Designing a nanobody against a Sphingobacterium cyclophilin-like protein

The surface this nanobody covers is a patch of strands and loops where aromatic and aliphatic side chains lie among charged ones. It belongs to a cyclophilin-like domain-containing protein from Sphingobacterium. Nothing here is measured in a lab: every structure and every effect is a computed prediction.

Target sequence: MKLKITKGDKVITAILYENPTTKDFIAQLPLNVDMEDFAGKEKIFYPPKKLSTTERKAVSDPKIGDINVYAPWGNIAIFYGSYSGSRDLIRIGKITEGMDVINVTGTVKNVYFELLEQ

Starting nanobody: QVQLQESGGGLVQAGGSLRLSCAVSGSLSGLLAVGWYRQAPGKQREFVASIADDGYTDYRDSVKGRFTISRDNAKNTVYLQMNSLKPEDTAVYYCNAYVLDRYGGPRLEQYWGQGTQVTVSS

Folding the sequences together gives this model.
Amino acid sequence: MKLKITKGDKVITAILYENPTTKDFIAQLPLNVDMEDFAGKEKIFYPPKKLSTTERKAVSDPKIGDINVYAPWGNIAIFYGSYSGSRDLIRIGKITEGMDVINVTGTVKNVYFELLEQ
Amino acid sequence: QVQLQESGGGLVQAGGSLRLSCAVSGSLSGLLAVGWYRQAPGKQREFVASIADDGYTDYRDSVKGRFTISRDNAKNTVYLQMNSLKPEDTAVYYCNAYVLDRYGGPRLEQYWGQGTQVTVSS
């Protein structure tokens, strides 16, 4: 499954993994959100409805481009910096193109998330 | 709803230490994380360290092993212990808090202190 993320004229593409958490996220698409910067390493937002966290496992060393859910808070996190050590994350996808749109300081406003049809 | 007051900045020679404090007051409901950012003249504000509500700590790579973030819940105060200071650590240091506001649906809000100057002389 593929995700299209749009900011103005700029397009980001990602792949989505198959699991209960990702299914709950997809069921809420399309979304328009503001993404907040966290720790200079993540852009985060909260979907309108809570996501399942039943399949959570420690994710070692989240990588640039990863799309995860942070289970304790329930937010979507798109990583543009790396962490060392384990985090309580659920993997839902990975950015394949357009990472430079995310790799900016501060809030990214009016970001549109939609599922791509195959 | 959240107010942040920094203290502990000053002038110190390279290799020295300082401890910054951030007193957190106001409505603490929904407080997710408290941390430190810094900004040197002519540069963008950059992340330094954070401590989350579950105790998870994170650091900018260039300060790992030299800086330690900690929290005193009884005093609602977050500390940044800065050791082995270098001239490149010179900046205004800002306390920052992330709060989840649930009114009208979930929304992440940020609060900032006024900043405290740290100057490391060579």
């Amino acid at each position: 499954m593929k995700l299209k993320i749009t900011k103005g004229d700029k397009v980001i593409t990602a792949i989505l993994y198959e699991n209960p958490t990702t299914k709950d996220f997809i069921a809420q698409l399309p979304l328009n959100v503001d993404m907040e910067d966290f720790a200079g390493k993540e852009k985060i937002f909260y979907p309108p409805k809570k996501l399942s966290t039943t399949e959570r496992k420690a994710v070692s060393d989240p990588k640039i481009g990863d799309i995860n859910v942070y289970a304790p808070w329930g937010n979507i996190a798109i990583f543009y910096g790396s962490y060392s050590g384990s985090r309580d994350l659920i993997r839902i996808g990975k950015i394949t193109e357009g990472m430079d749109v995310i790799n900016v300081t501060g809030t990214v406003k009016n970001v549109y998330f939609e599922l791509l049809e195959q | 709803q959240v107010q942040l007051q920094e203290s502990g900045g000053g002038l110190v020679q390279a290799g020295g230490s300082l401890r910054l404090s951030c007193a957190v007051s106001g409505s603490l409901s929904g407080l997710l994380a408290v941390g430190w950012y810094r900004q040197a003249p002519g540069k963008q504000r950059e992340f330094v360290a954070s401590i989350a509500d579950d105790g998870y700590t994170d650091y900018r790579d260039s300060v790992k092993g030299r800086f330690t973030i900690s929290r005193d819940n009884a005093k609602n105060t977050v500390y940044l212990q800065m050791n082995s200071l270098k001239p490149e650590d010179t900046a205004v240091y800002y306390c920052n808090a992330y709060v989840l506001d649930r009114y009208g649906g979930p929304r992440l809000e940020q609060y900032w202190g006024q900043g405290t100057q740290v100057t490391v002389s060579s």

Numbering runs sequentially along each chain rather than by an antibody scheme, and residues are the binder's unless labelled as the target's. At the start, the binding loop CDR1 rests on target F38 and W73. CDR2 reaches target K41, Y70, W73, Y83 and R87, while CDR3 covers target E36 to F38, I44 and Y46. Each step mutates the current lead, the best design so far, and is compared with it.

1. What does D53→N + Y103→S do? In CDR2, D53 hydrogen-bonds to target W73, while Y103 in CDR3 has no lasting contact. Result: The pair is predicted to boost binding and becomes the current lead. N53 keeps the bond, S103 stays free, and A52 now rests on target W73. A neutral amide may suit that ring better than a charge, though either mutation could be responsible.

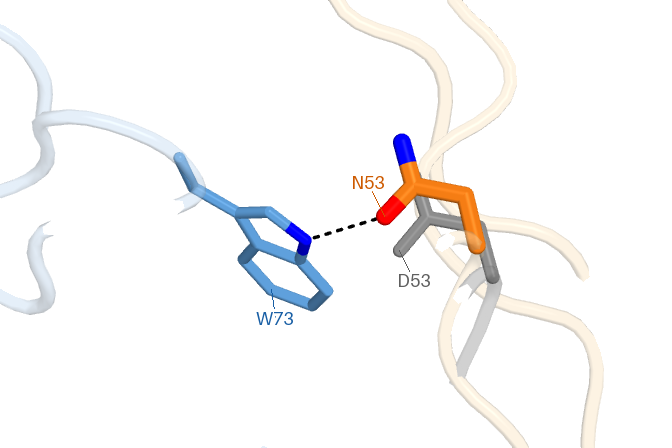
D53→N beside target W73, with the old side chain gray, the new one orange and the target blue. Each close-up shows one of several predicted models, with close polar atoms joined by dashes; some don't hold up in repeat predictions, and the text doesn't count them.

2. How does S50→K + D54→E fare? Both lie in CDR2, where S50 grazes target F38 and D54 hydrogen-bonds to target Y70. Result: Predicted binding is sharply diminished, and the lead stands. No reliable bound arrangement emerges. Either longer side chain may crowd this aromatic patch.

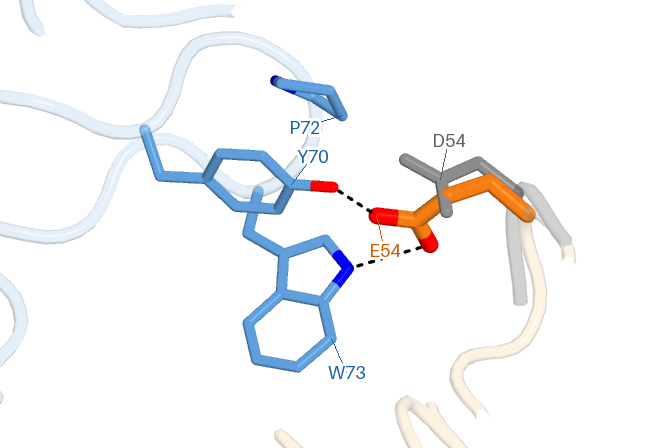
D54→E with target Y70, P72 and W73.

3. What follows from Y98→M + L108→F in CDR3? Y98 hydrogen-bonds to the backbone of target D37 and leans on target F38, while L108 lies against target E36, I44 and Y46. Result: Predicted binding is essentially unchanged, so neither is kept. M98 makes only glancing contacts, while F108 adds target F45, W73 and N75. A loss and a gain may cancel.

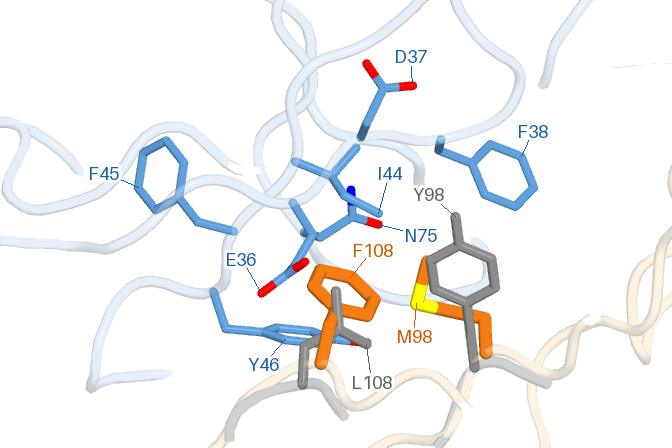
Y98→M + L108→F among target E36, D37, F38, I44, F45, Y46 and N75.

4. What about D54→R + L100→E? D54 bonds to target Y70, and L100 in CDR3 sits against target Y46. Result: The pair is predicted to diminish binding greatly and is dropped. The binder cannot be placed with confidence. Reversing one charge, or setting another against an aromatic ring, could each be costly.

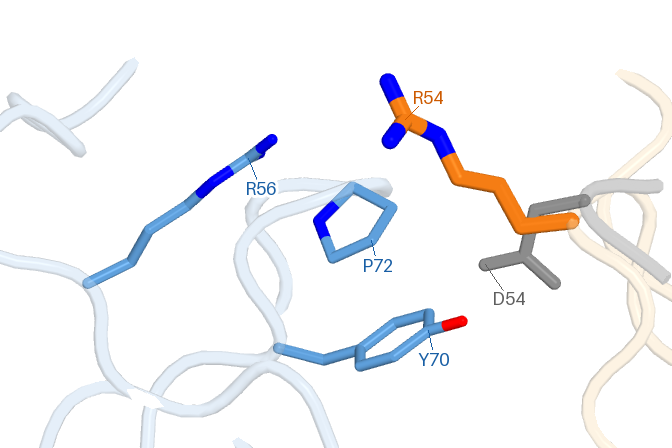
D54→R with target R56, Y70 and P72.

5. Does A52→V + Y59→G in CDR2 matter? A52 touches target W73, and Y59 only brushes target K41. Result: Predicted binding holds about level, and the lead is retained. V52 still meets target W73, A33 gains target F38, and D58 loses its hydrogen bond to target Y83. Position 52 seems to have room for modest growth.

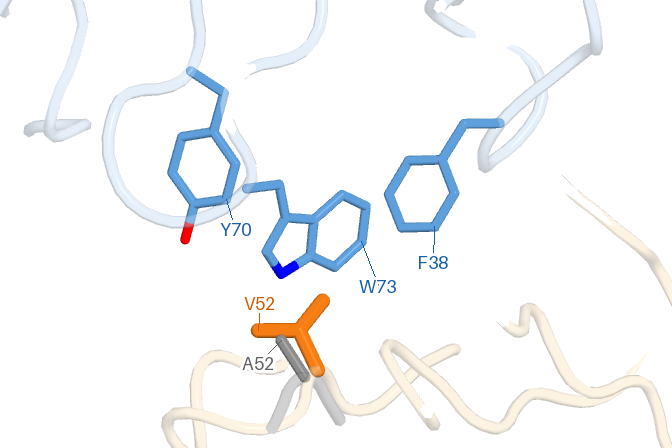
A52→V with target F38, Y70 and W73.

6. What happens with L32→F + L100→P? L32 in CDR1 contacts target Y46 and W73, and L100 shares target Y46. Result: A steep drop in predicted binding rules the pair out, with no dependable complex to inspect. Phenylalanine may be too bulky, or proline may distort CDR3.

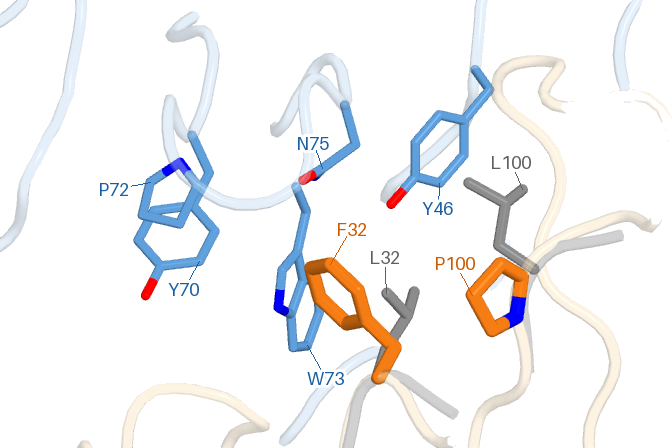
L32→F + L100→P overlaid on the earlier pose, with target Y46, Y70, P72, W73 and N75.

7. How does L32→F + Y98→F compare? L32 lies on target Y46 and W73, while Y98 bonds to the target D37 backbone and touches target F38. Result: Binding is predicted to diminish severely, and the lead stays. The binder's placement is uncertain. Losing the tyrosine hydroxyl could matter, but L32→F, shared with step 6, is also suspect.

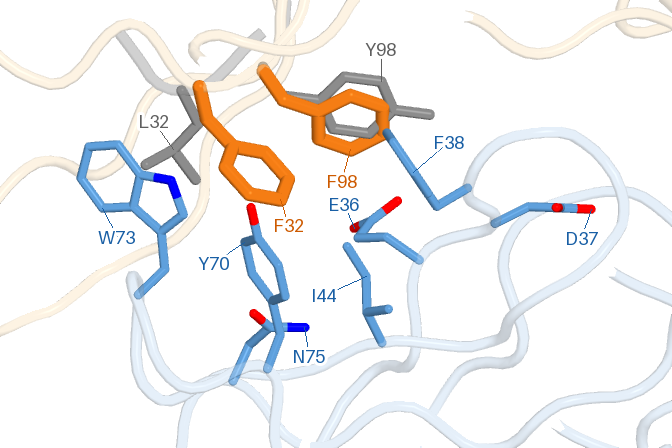
L32→F + Y98→F with target E36, D37, F38, I44, Y70, W73 and N75.

8. What comes of L32→N + L108→G? Between them, these leucines cover target E36, I44, Y46 and W73. Result: The pair is discarded, as it greatly diminishes predicted binding. No convincing complex forms, plausibly because both mutations strip nonpolar surface from the interface.

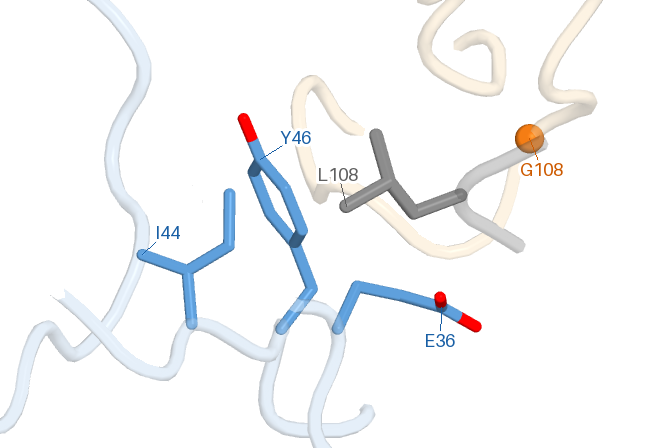
L108→G overlaid on the earlier pose, with target E36, I44 and Y46.

9. What is the effect of A33→M + D58→L? A33 in CDR1 touches target W73, while D58 in CDR2 forms a salt bridge with target K41 and a hydrogen bond with target Y83. Result: These mutations are predicted to diminish binding and are left behind. M33 adds target F38, L58 meets target F38, Y83 and R87, and Y56 bonds to the target S86 backbone. The added bulk may fit poorly despite the new contacts.

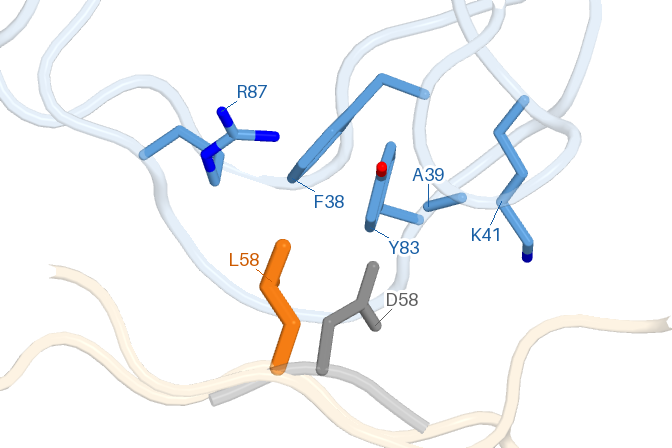
D58→L with target F38, A39, K41, Y83 and R87.

10. What does D58→P do alone? It replaces the same partner of target K41 and Y83. Result: Proline is predicted to boost binding and joins the lead. It settles against target F38 and A39, although the aspartate's polar links vanish, as does the bond from Y37 to the target A39 backbone. A compact, rigid ring may fit well enough to outweigh those losses.

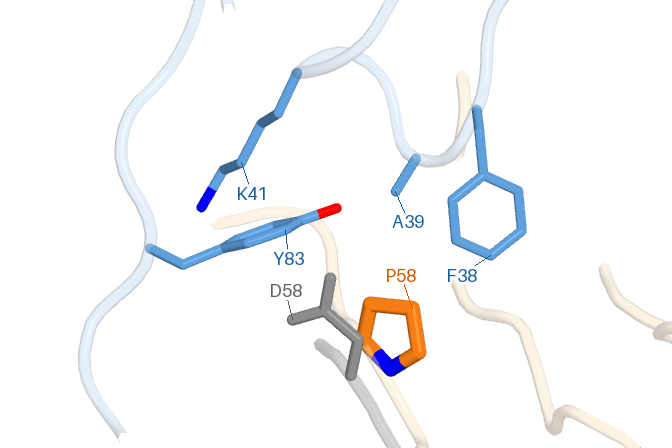
D58→P with target F38, A39, K41 and Y83.

11. How does L108→R fare? This CDR3 leucine rests on target E36, I44 and Y46. Result: Predicted binding diminishes drastically, so leucine stays. No trustworthy arrangement is found. Despite the nearby acid, the site appears to prefer a hydrophobic side chain, consistent with the phenylalanine tolerated in step 3.

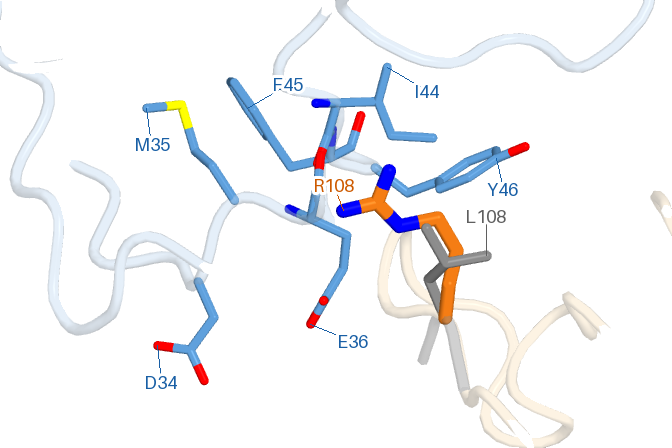
L108→R overlaid on the earlier pose, with target D34, M35, E36, I44, F45 and Y46.

12. What about S50→M + A52→Y in CDR2? S50 skims target F38, and A52 touches target W73. Result: The pair is predicted to diminish binding strongly and is set aside. M50 presses on target F38, Y52 reaches target F38, Y70 and W73, and D54 gains a salt bridge to target R87. However, P58 loses target A39, suggesting that the extra bulk displaces the loop.

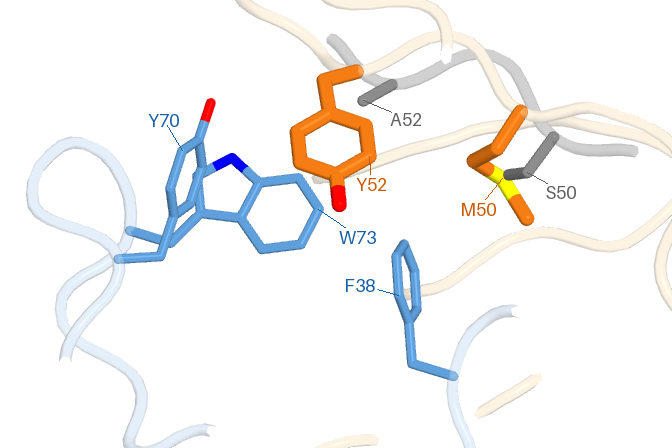
S50→M + A52→Y with target F38, Y70 and W73.

13. What follows from L32→I + Y56→D? L32 now contacts target W73, while Y56 in CDR2 lies against target Y83 and R87. Result: Predicted binding is heavily diminished, leaving the lead as it is. I32 keeps target W73, D56 bonds to target Y83 and pairs with target R87, and K64 bonds to target S84. These contacts do not explain the drop, though the missing ring or the altered branching might.

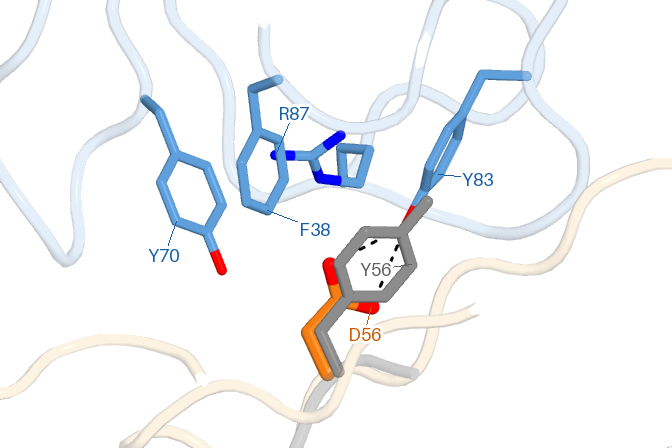
Y56→D with target F38, Y70, Y83 and R87.

14. What happens with A52→W? The alanine sits against target W73. Result: Tryptophan is rejected, being predicted to diminish binding sharply. The binder finds no reliable placement. As a lone mutation, it supports the size limit suggested by step 12.

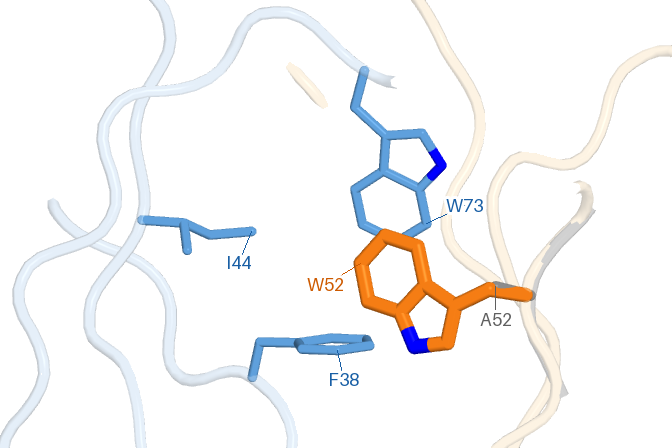
A52→W overlaid on the earlier pose, with target F38, I44 and W73.

15. How does P58→S compare? The proline rests on target F38 and A39. Result: Serine diminishes predicted binding, so proline remains. S58 merely grazes target Y83, which suggests that proline contributes through its own packing or rigidity.

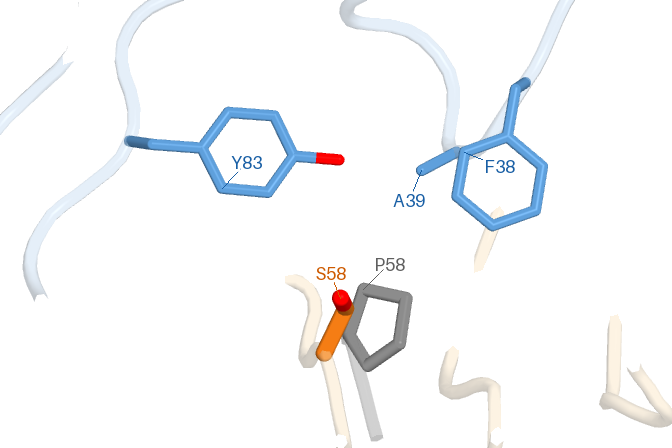
P58→S with target F38, A39 and Y83.

16. What does A52→S + G105→L do? A52 contacts target W73, while G105 in CDR3 has no stable partner. Result: The pair is predicted to boost binding and is carried forward. S52 stays against target W73, and L105 lightly brushes target P48. The contacts reveal little about why, and neither mutation is tested alone.

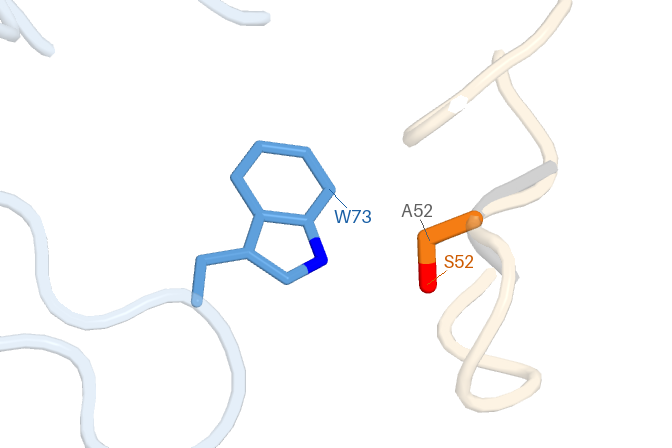
A52→S beside target W73.

The best design is the lead from step 16, carrying A52→S + D53→N + D58→P + Y103→S + G105→L. It is predicted to bind far better than the start, with a confidently modelled interface.

Final sequence: QVQLQESGGGLVQAGGSLRLSCAVSGSLSGLLAVGWYRQAPGKQREFVASISNDGYTPYRDSVKGRFTISRDNAKNTVYLQMNSLKPEDTAVYYCNAYVLDRSGLPRLEQYWGQGTQVTVSS

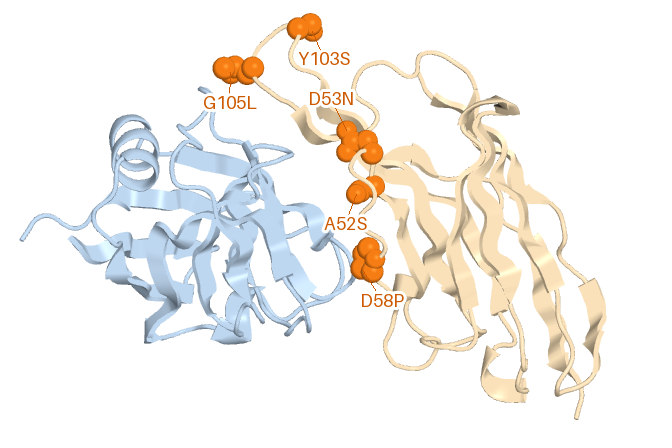
The final complex, with the target pale blue, the binder pale orange and side chains that differ from the start as orange spheres.

What does this target want from a binder? Around target W73, the predictions favor leucine at 32, a small residue at 52 and a hydrogen-bonding one such as asparagine at 53. They favor proline at 58 against target F38 and A39, and a hydrophobic residue at 108 against target I44 and Y46.

The favored design also keeps D54 bonded to target Y70, Y56 on target Y83 and R87, Y98 on target D37 and F38, and L100 on target Y46. These positions, like 32 and 53, change only alongside another mutation, so their individual roles are less certain. The predictions argue against large aromatics at 52, arginine at 108, and assuming that more contacts or salt bridges make a better interface.